Mutating a nanobody against a DUF1934 protein

The nanobody covered a surface of β-strands and adjoining loops, a mix of charged, polar and hydrophobic side chains, on a DUF1934 domain-containing protein from Oscillospiraceae. The target sequence may be one domain of that protein.

Target: METNAWITLSGRQTVDGEDDNFELTTAGRYLKRDGRFYVSYEGSEITGYDNTTTTLKIKDDYVSMIRFENGGGASQMVFEANKQYTGIYRTPYGSLSVDVYTNEMRVDVDDSGGEVELDYFVQLNDSDPVRNNLHVYIRKVENQ

Starting binder: EVQLVESGGGLVQAGGSLRLSCVASGITFDDDNYAWYRQPPGNERDWVATIGILVIRYADSVKGRFTVSRDNAKNTLYLQMNSLEPEDTATYYCWDFKNDIWGQGTLVTVSS

This is the structural model for those sequences.
């Protein structure tokens, strides 16, 4: 499927009181299928995820994010407000699990695009949780 | 309950073609992500291709020669292999990312 949307990504990760921010607009793919919206985009060095493809599956207030890397590794996280899910990074050689707690989430998408906003914490084992804020703005391109 | 079964492997001459199938059962096939891997004799498993809803990625070594596809109605993943080379000789596995499940593999032998 060829790109049919512009995806604006804004992110902030807070570690030890220090913020690391990014903003990027990139071409992506957006479609509706079986009552769900799917958006995908290529990562870059600006986002810290170069050589990846990220797909969000959006159904009401339930968001699944999967990120594929070269070499076959992939990660998946699930977001639902005020809930904790196990996030997974998997390769043929092993898997790593993290706790993903979604503090707040907003989903407002339709056939022309919209936005997804995620405020969540990621925690590996007994380490301090890392707070993440991600805003995904989607604008489907009309071909004239 | 959850199973992946590969088929379609065999002996083929260099330059030939072969189509592998991976049939999934006991899972929700149409919203999951799958990959093909291969394990050459005496070596580790190498990534070949990945397919999801909006994602198709290939290893550099197979781009332009291999095509991954899926038929959701049949719960089947395909790998079409063209212009086969002796270096493509391996056991080919499909992998279900969501469930972390592998098939038993299907052997492809490419003779020179």
């Amino acid at each position: 499927m060829e790109t049919n949307a512009w995806i604006t990504l804004s992110g902030r990760q807070t570690v030890d009181g220090e913020d690391d921010n990014f903003e990027l607009t990139t071409a992506g793919r957006y479609l509706k299928r079986d009552g769900r919206f799917y958006v995908s985009y290529e990562g870059s060095e600006i986002t810290g995820y170069d050589n990846t493809t990220t797909t969000l599956k959006i159904k009401d207030d339930y968001v699944s994010m999967i990120r594929f890397e070269n070499g076959g590794g992939a990660s998946q996280m699930v977001f639902e407000a005020n809930k904790q899910y196990t996030g997974i990074y998997r390769t043929p050689y092993g898997s790593l699990s993290v706790d993903v707690y979604t503090n707040e989430m907003r989903v407002d998408v339709d056939d022309s695009g919209g936005e997804v906003e995620l405020d969540y914490f990621v925690q590996l084992n007994d380490s301090d949780p890392v707070r993440n804020n991600l805003h995904v703005y989607i604008r489907k391109v009309e071909n004239q | 309950e959850v199973q992946l079964v590969e088929s379609g492997g065999g002996l083929v001459q260099a330059g030939g073609s072969l189509r592998l199938s991976c049939v999934a059962s006991g899972i929700t096939f149409d919203d999951d992500n799958y990959a093909w891997y291969r394990q050459p004799p005496g070596n580790e498993r190498d990534w070949v291709a990945t397919i999801g809803i909006l994602v198709i990625r290939y290893a550099d070594s197979v781009k332009g020669r291999f095509t991954v596809s899926r038929d959701n109605a049949k719960n089947t993943l395909y790998l079409q292999m063209n212009s086969l080379e002796p270096e493509d000789t391996a056991t080919y596995y499909c992998w279900d990312f969501k469930n972390d499940i592998w098939g038993q593999g299907t052997l492809v032998t490419v003779s020179s």

All structures and outcomes were computed, with designs judged at the modelled interface, and nothing was measured. Numbering runs sequentially along each chain, not by an antibody scheme. Mutated residues are always the binder's, and their contact partners the target's. Each variant was built on the running best, initially the starting binder.

Variant 1 combined Val55Ser, Arg57Ser and Lys98Pro. In CDR2, Val55 had packed against Thr53 and Phe68, while Arg57 had a salt bridge to Glu42 and hydrogen bonds to Thr53 and Asn70. Lys98 in CDR3 had grazed Arg90. Predicted affinity was compromised. All three replacements only brushed the target, and the serines were probably too short to keep the CDR2 contacts.

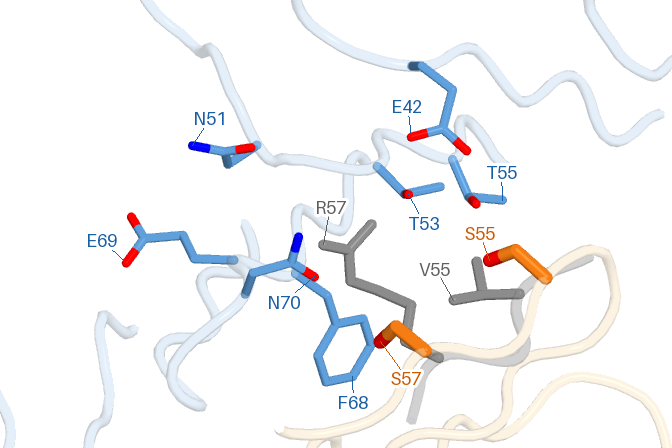
Arg57Ser and Val55Ser near target Glu42, Thr53, Phe68 and Asn70, with old side chains gray, new ones orange and target residues blue. Here and below, any dashes link polar atoms that lie close in one sampled model; the description keeps to bonds found in a majority of the models.

Variant 2 was Tyr34Leu, at a CDR1 position with no steady target contact. Modelling indicated a probable improvement, and the mutation was kept. Leu34 made no steady contact either, but binder Asp30 gained salt bridges to Arg33 and Arg36, and binder Asp31 packed against Tyr38. The effect was presumably indirect, through the seating of CDR1.

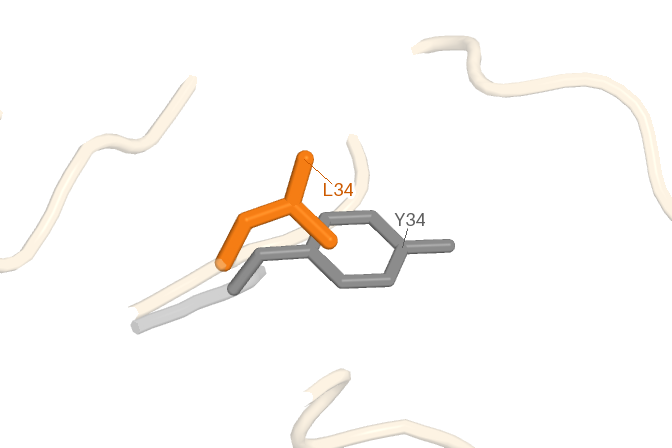
Tyr34Leu, with no target residue close enough to be drawn.

Variant 3 combined Asp30Phe, Leu54Phe and Phe97Ile. Asp30 had held those two salt bridges, and Leu54 had packed against a patch including Arg29, Leu31 and Tyr38. Phe97 in CDR3 had lain against Ile66, Ala74, Gln76 and Arg90. Predicted binding deteriorated sharply versus the running best. Phe54 kept its patch, but Phe30 could form no salt bridges, Ile97 packed only against Phe68, and binder Asp100 lost Arg90. The losses in CDR1 and CDR3 may both have mattered.

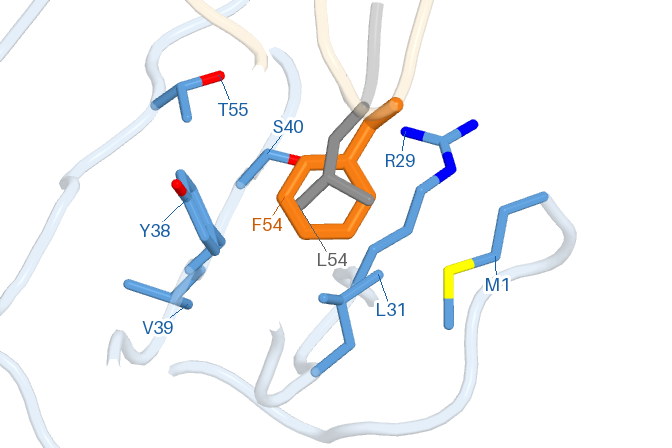
Leu54Phe among target Met1, Arg29, Leu31, Tyr38 and Thr55.

Variant 4 combined Thr50Val, Ile53Leu and Arg57Met, all in CDR2. Thr50 had touched Phe68, Ile53 had packed against Leu31, Arg33 and Tyr38, and Arg57 had bonded to Glu42, Asn51, Thr53 and Asn70. Predicted binding dropped steeply. Val50 and Leu53 kept their partners, whereas Met57 made only faint contact. Methionine has length but lacks arginine's charge and hydrogen-bond donors, making it a likely contributor.

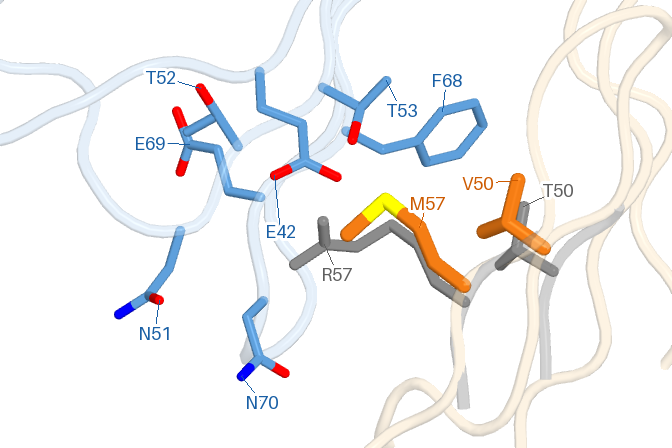
Arg57Met and Thr50Val near target Glu42, Thr53, Phe68 and Asn70.

Variant 5 was Ile53Trp, replacing the side chain against Leu31, Arg33 and Tyr38. The complex was predicted to form less readily. Trp53 kept Tyr38 but traded the other two for Thr55 and Lys57, and binder Asp30 lost its bonds to Arg33. The indole was probably too bulky for the original niche.

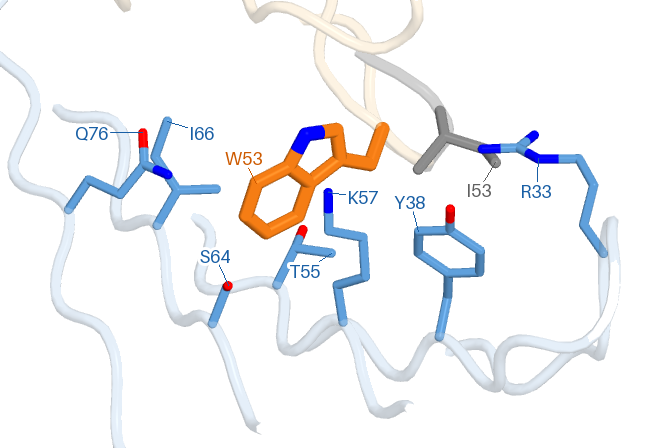
Ile53Trp near target Arg33, Tyr38, Thr55 and Lys57.

Variant 6 was Asn33Leu in CDR1, where the asparagine had packed against Ile66 and Phe68. Predicted affinity was essentially unaltered, and the mutation was not kept. Leu33 only skimmed Phe68 and Ala74, and binder Asp30 lost its salt bridges. The leucine apparently packed too loosely to add much.

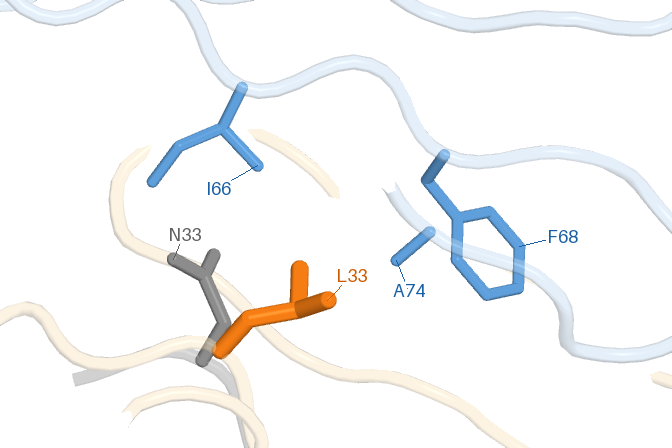
Asn33Leu beside target Ile66, Phe68 and Ala74.

Variant 7 was Ile53Leu alone, again at the contact with Leu31, Arg33 and Tyr38. The model pointed to a probable impairment. Leu53 lost Leu31, and CDR1 gave up several contacts. Because the two residues are isomers, isoleucine's β-branched shape seemed to matter as well as its size.

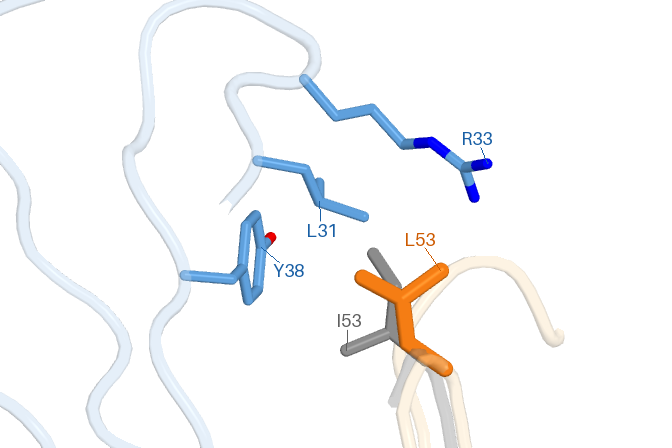
Ile53Leu beside target Leu31, Arg33 and Tyr38.

Variant 8 combined Leu54Val, Val55Leu and Arg57Tyr. Leu54 had covered the patch around Leu31, Val55 had touched Thr53, and Arg57 had made its polar network around Glu42. Predicted binding fell far below the running best. No reliable pose emerged, so contacts could not explain the result or single out a mutation.

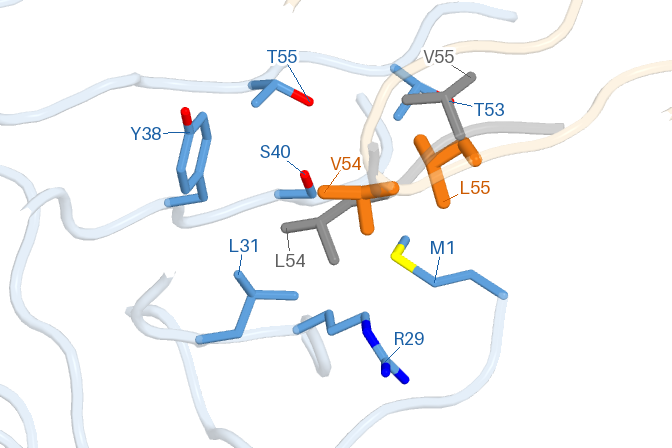
Leu54Val and Val55Leu near target Arg29, Leu31, Tyr38 and Thr53.

Variant 9 combined Gly52Tyr, Val55Asp and Lys98Phe. Gly52 and Lys98 had made no steady contact, and Val55 had touched only Thr53. Predicted binding rose, and all three were carried forward. Tyr52 packed against Thr55, Ile66 and Phe68, while Asp55 gained a salt bridge to Arg29 and a hydrogen bond to Ser40. Phe98 reached Ile66, Gln76 and Arg90. Covering unused surface and pairing a charge plausibly outweighed the loss of binder Asp30's salt bridges, though no mutation could be credited alone.

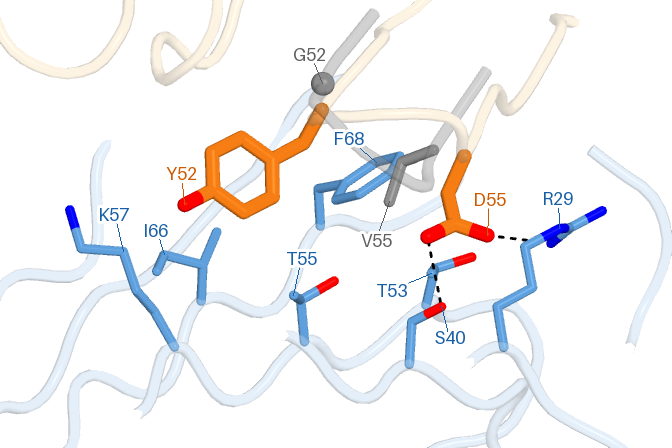
Val55Asp and Gly52Tyr near target Arg29, Ser40, Thr55, Ile66 and Phe68.

Variant 10 was Asp30Asn. The aspartate had made a backbone hydrogen bond with Arg33 and sat near the like-charged Asp34. The complex was predicted to form far less readily. Asn30 had no steady contact, and binder Asp55 lost Ser40 and Phe68. Removing a repulsion might have been expected to help, and the contacts did not fully explain so large a loss.

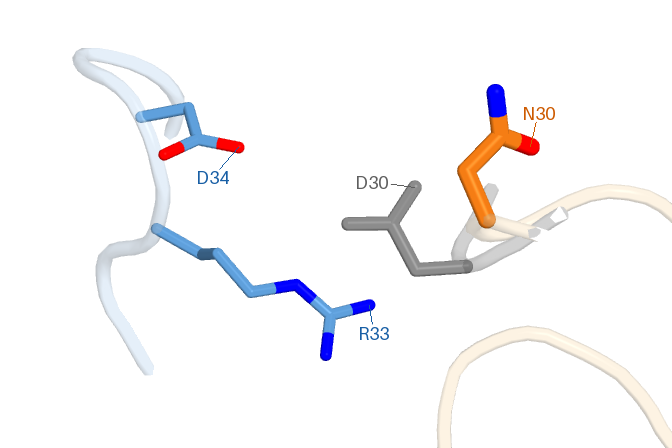
Asp30Asn near target Arg33 and Asp34.

Variant 11 combined Leu54Gln, Arg57Tyr and Phe97Ile. Leu54 had touched Met1 and Leu31, Arg57 had bonded to Glu42 and its neighbours, and Phe97 had covered Ala74, Ser75, Gln76 and Arg90. Predicted affinity was severely compromised. The pose shifted: Gln54 made only glancing contacts, Tyr57 kept just Thr53 and Phe68, and Ile97 just Arg90. Thinning three contact sites together probably unseated the binder.

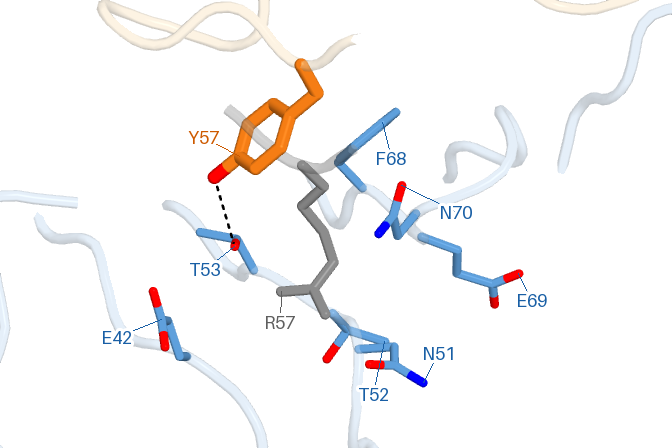
Arg57Tyr near target Glu42, Thr53, Phe68 and Asn70.

Variant 12 was Arg57Leu alone. The arginine had paired with Glu42 and hydrogen-bonded to Thr53, Asn70 and the backbones of Asn51 and Thr52. The prediction was a large impairment. Leu57 merely brushed Phe68. This isolated change suggested that the site needed arginine's reach and polar tip, consistent with every earlier replacement there.

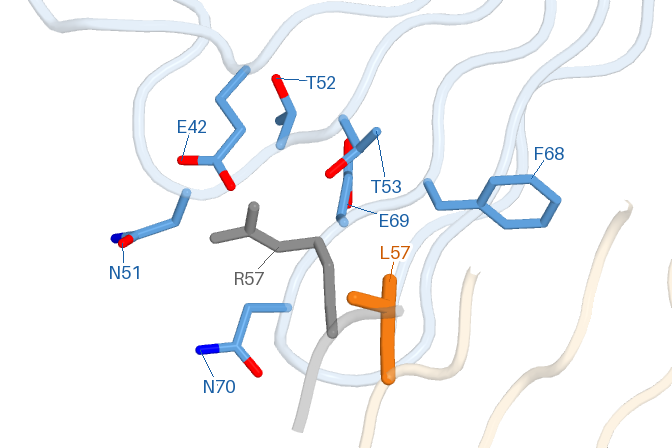
Arg57Leu near target Glu42, Asn51, Thr53, Phe68 and Asn70.

Variant 13 combined Arg57His, Trp95Leu and Phe97His. Arg57 had held the same network, Trp95 in CDR3 had packed along Arg90, Thr91 and Pro92, and Phe97 had spanned Ala74 to Gln76 and Arg90. Predicted binding deteriorated greatly against the running best. In a shifted pose, His57 kept only Phe68, Leu95 only Arg90, and His97 Ala74 and Arg90. Histidine, short and mostly uncharged, was probably a poor substitute for arginine, and the smaller CDR3 residues covered less surface.

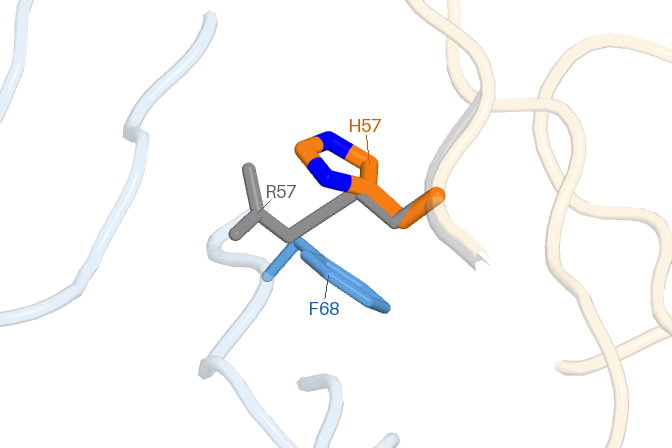
Arg57His beside target Phe68, with the old binder laid onto the new pose.

Variant 14 was Phe97Gln alone, replacing the ring against Ala74, Ser75, Gln76 and Arg90. Predicted binding dropped sharply. Gln97 instead touched Phe68 and hydrogen-bonded to the Gly72 backbone, while framework Arg45 and Trp47 lost Tyr93 and Asn70, respectively. One new hydrogen bond apparently could not replace broad aromatic packing.

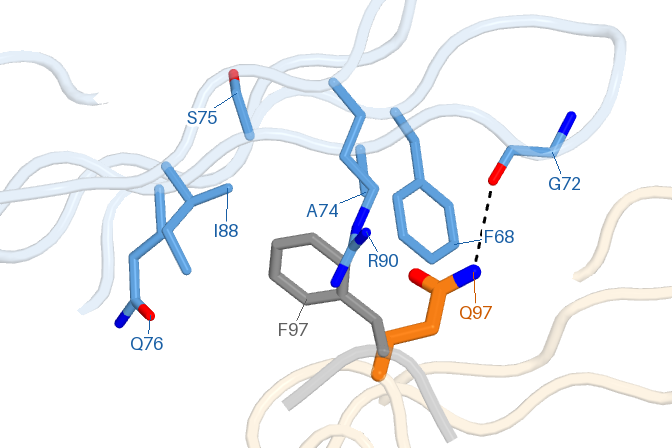
Phe97Gln among target Phe68, Gly72, Ala74, Gln76 and Arg90.

Variant 15 was Thr50Lys, where the threonine had rested against Phe68. The complex was predicted to form much less readily. No trustworthy pose was obtained, so the cause stayed uncertain, but a long, charged side chain may not have fitted against that ring.

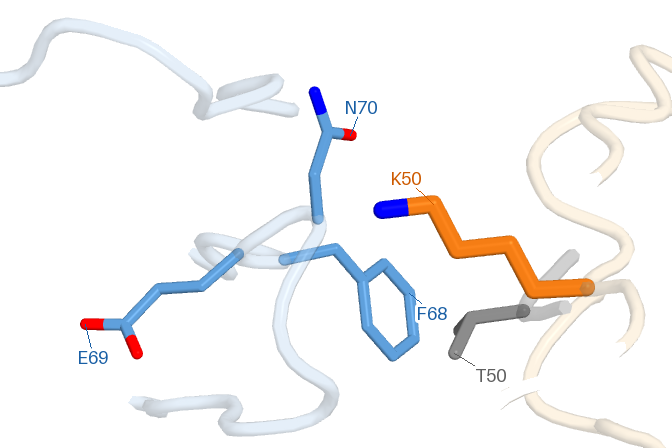
Thr50Lys near target Phe68, Glu69 and Asn70.

Variant 16 was Asn33Leu on the current running best, where the asparagine had only grazed Ile66, Phe68 and Ala74. Predicted affinity improved, and the mutation was kept. Leu33 packed against Phe68 and Ala74, binder Asp31 regained packing with Tyr38, and binder Asp100 formed a salt bridge to Arg90. The same mutation had been neutral in variant 6, so the mutations from variant 9 presumably created a setting in which leucine could pack.

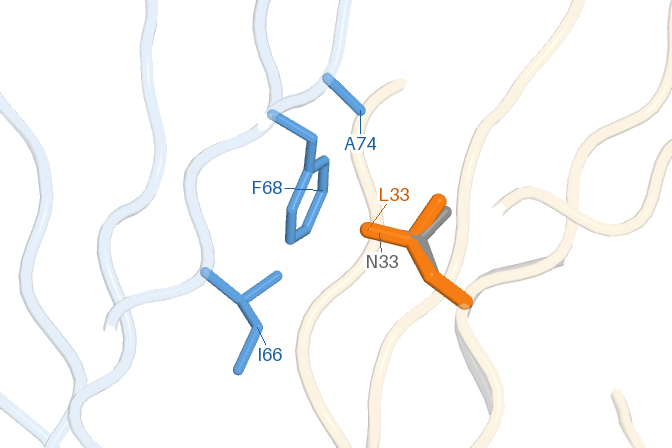
Asn33Leu with target Ile66, Phe68 and Ala74.

Variant 17 combined Tyr58His, Phe97Lys and Phe98Leu. Tyr58 in CDR2 had skimmed Asn70, Phe97 had covered Ala74 to Gln76 and Arg90, and Phe98 had touched Gln76. The model indicated a probable impairment. His58 made no steady contact, and Lys97 kept Ala74 and bonded to the Gly72 backbone. Leu98 took over much of Phe97's site, which may have cushioned the loss of that ring.

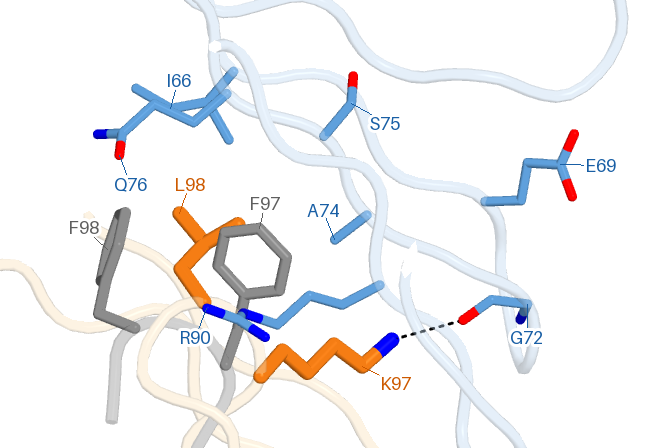
Phe97Lys and Phe98Leu near target Ile66, Gly72, Ala74, Gln76 and Arg90.

The overall best was variant 16, carrying Asn33Leu, Tyr34Leu, Gly52Tyr, Val55Asp and Lys98Phe. It was predicted to bind far better than the starting binder, with a confidently modelled interface.

Final binder: EVQLVESGGGLVQAGGSLRLSCVASGITFDDDLLAWYRQPPGNERDWVATIYILDIRYADSVKGRFTVSRDNAKNTLYLQMNSLEPEDTATYYCWDFFNDIWGQGTLVTVSS

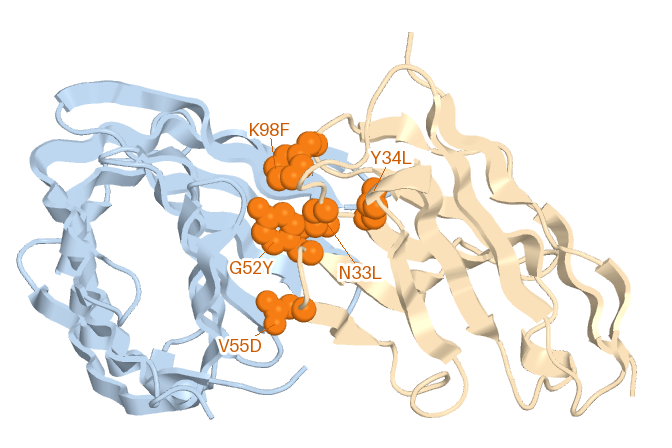
The final complex, with the target pale blue, the binder pale orange and side chains that differ from the start as orange spheres.

The predictions favored two anchors on the binder, each supported by a single mutation: Arg57, reaching target Glu42 and the polar groups around it, and Phe97, lying across target Ala74 to Gln76 and Arg90. Between them, target Phe68 was best covered by binder Thr50, Tyr52 and, in that setting, Leu33. Binder Ile53 and Leu54 supplied aliphatic packing around target Leu31. Asp55 opposite target Arg29 and Phe98 against target Gln76 were favored as a set with Tyr52. Leu34 seemed to help indirectly, and Asp30 was preferred for unclear reasons. Binder Trp95 and Asp100 met target Arg90, while framework Tyr37, Arg45, Trp47 and Trp102 held the target's loops around Gly72 and Pro92, although none of these six was tested alone.

On the binder, the predictions argued against shortening or neutralizing Arg57, replacing the Phe97 ring, enlarging or rebranching Ile53, putting lysine at position 50, and removing the charge of Asp30.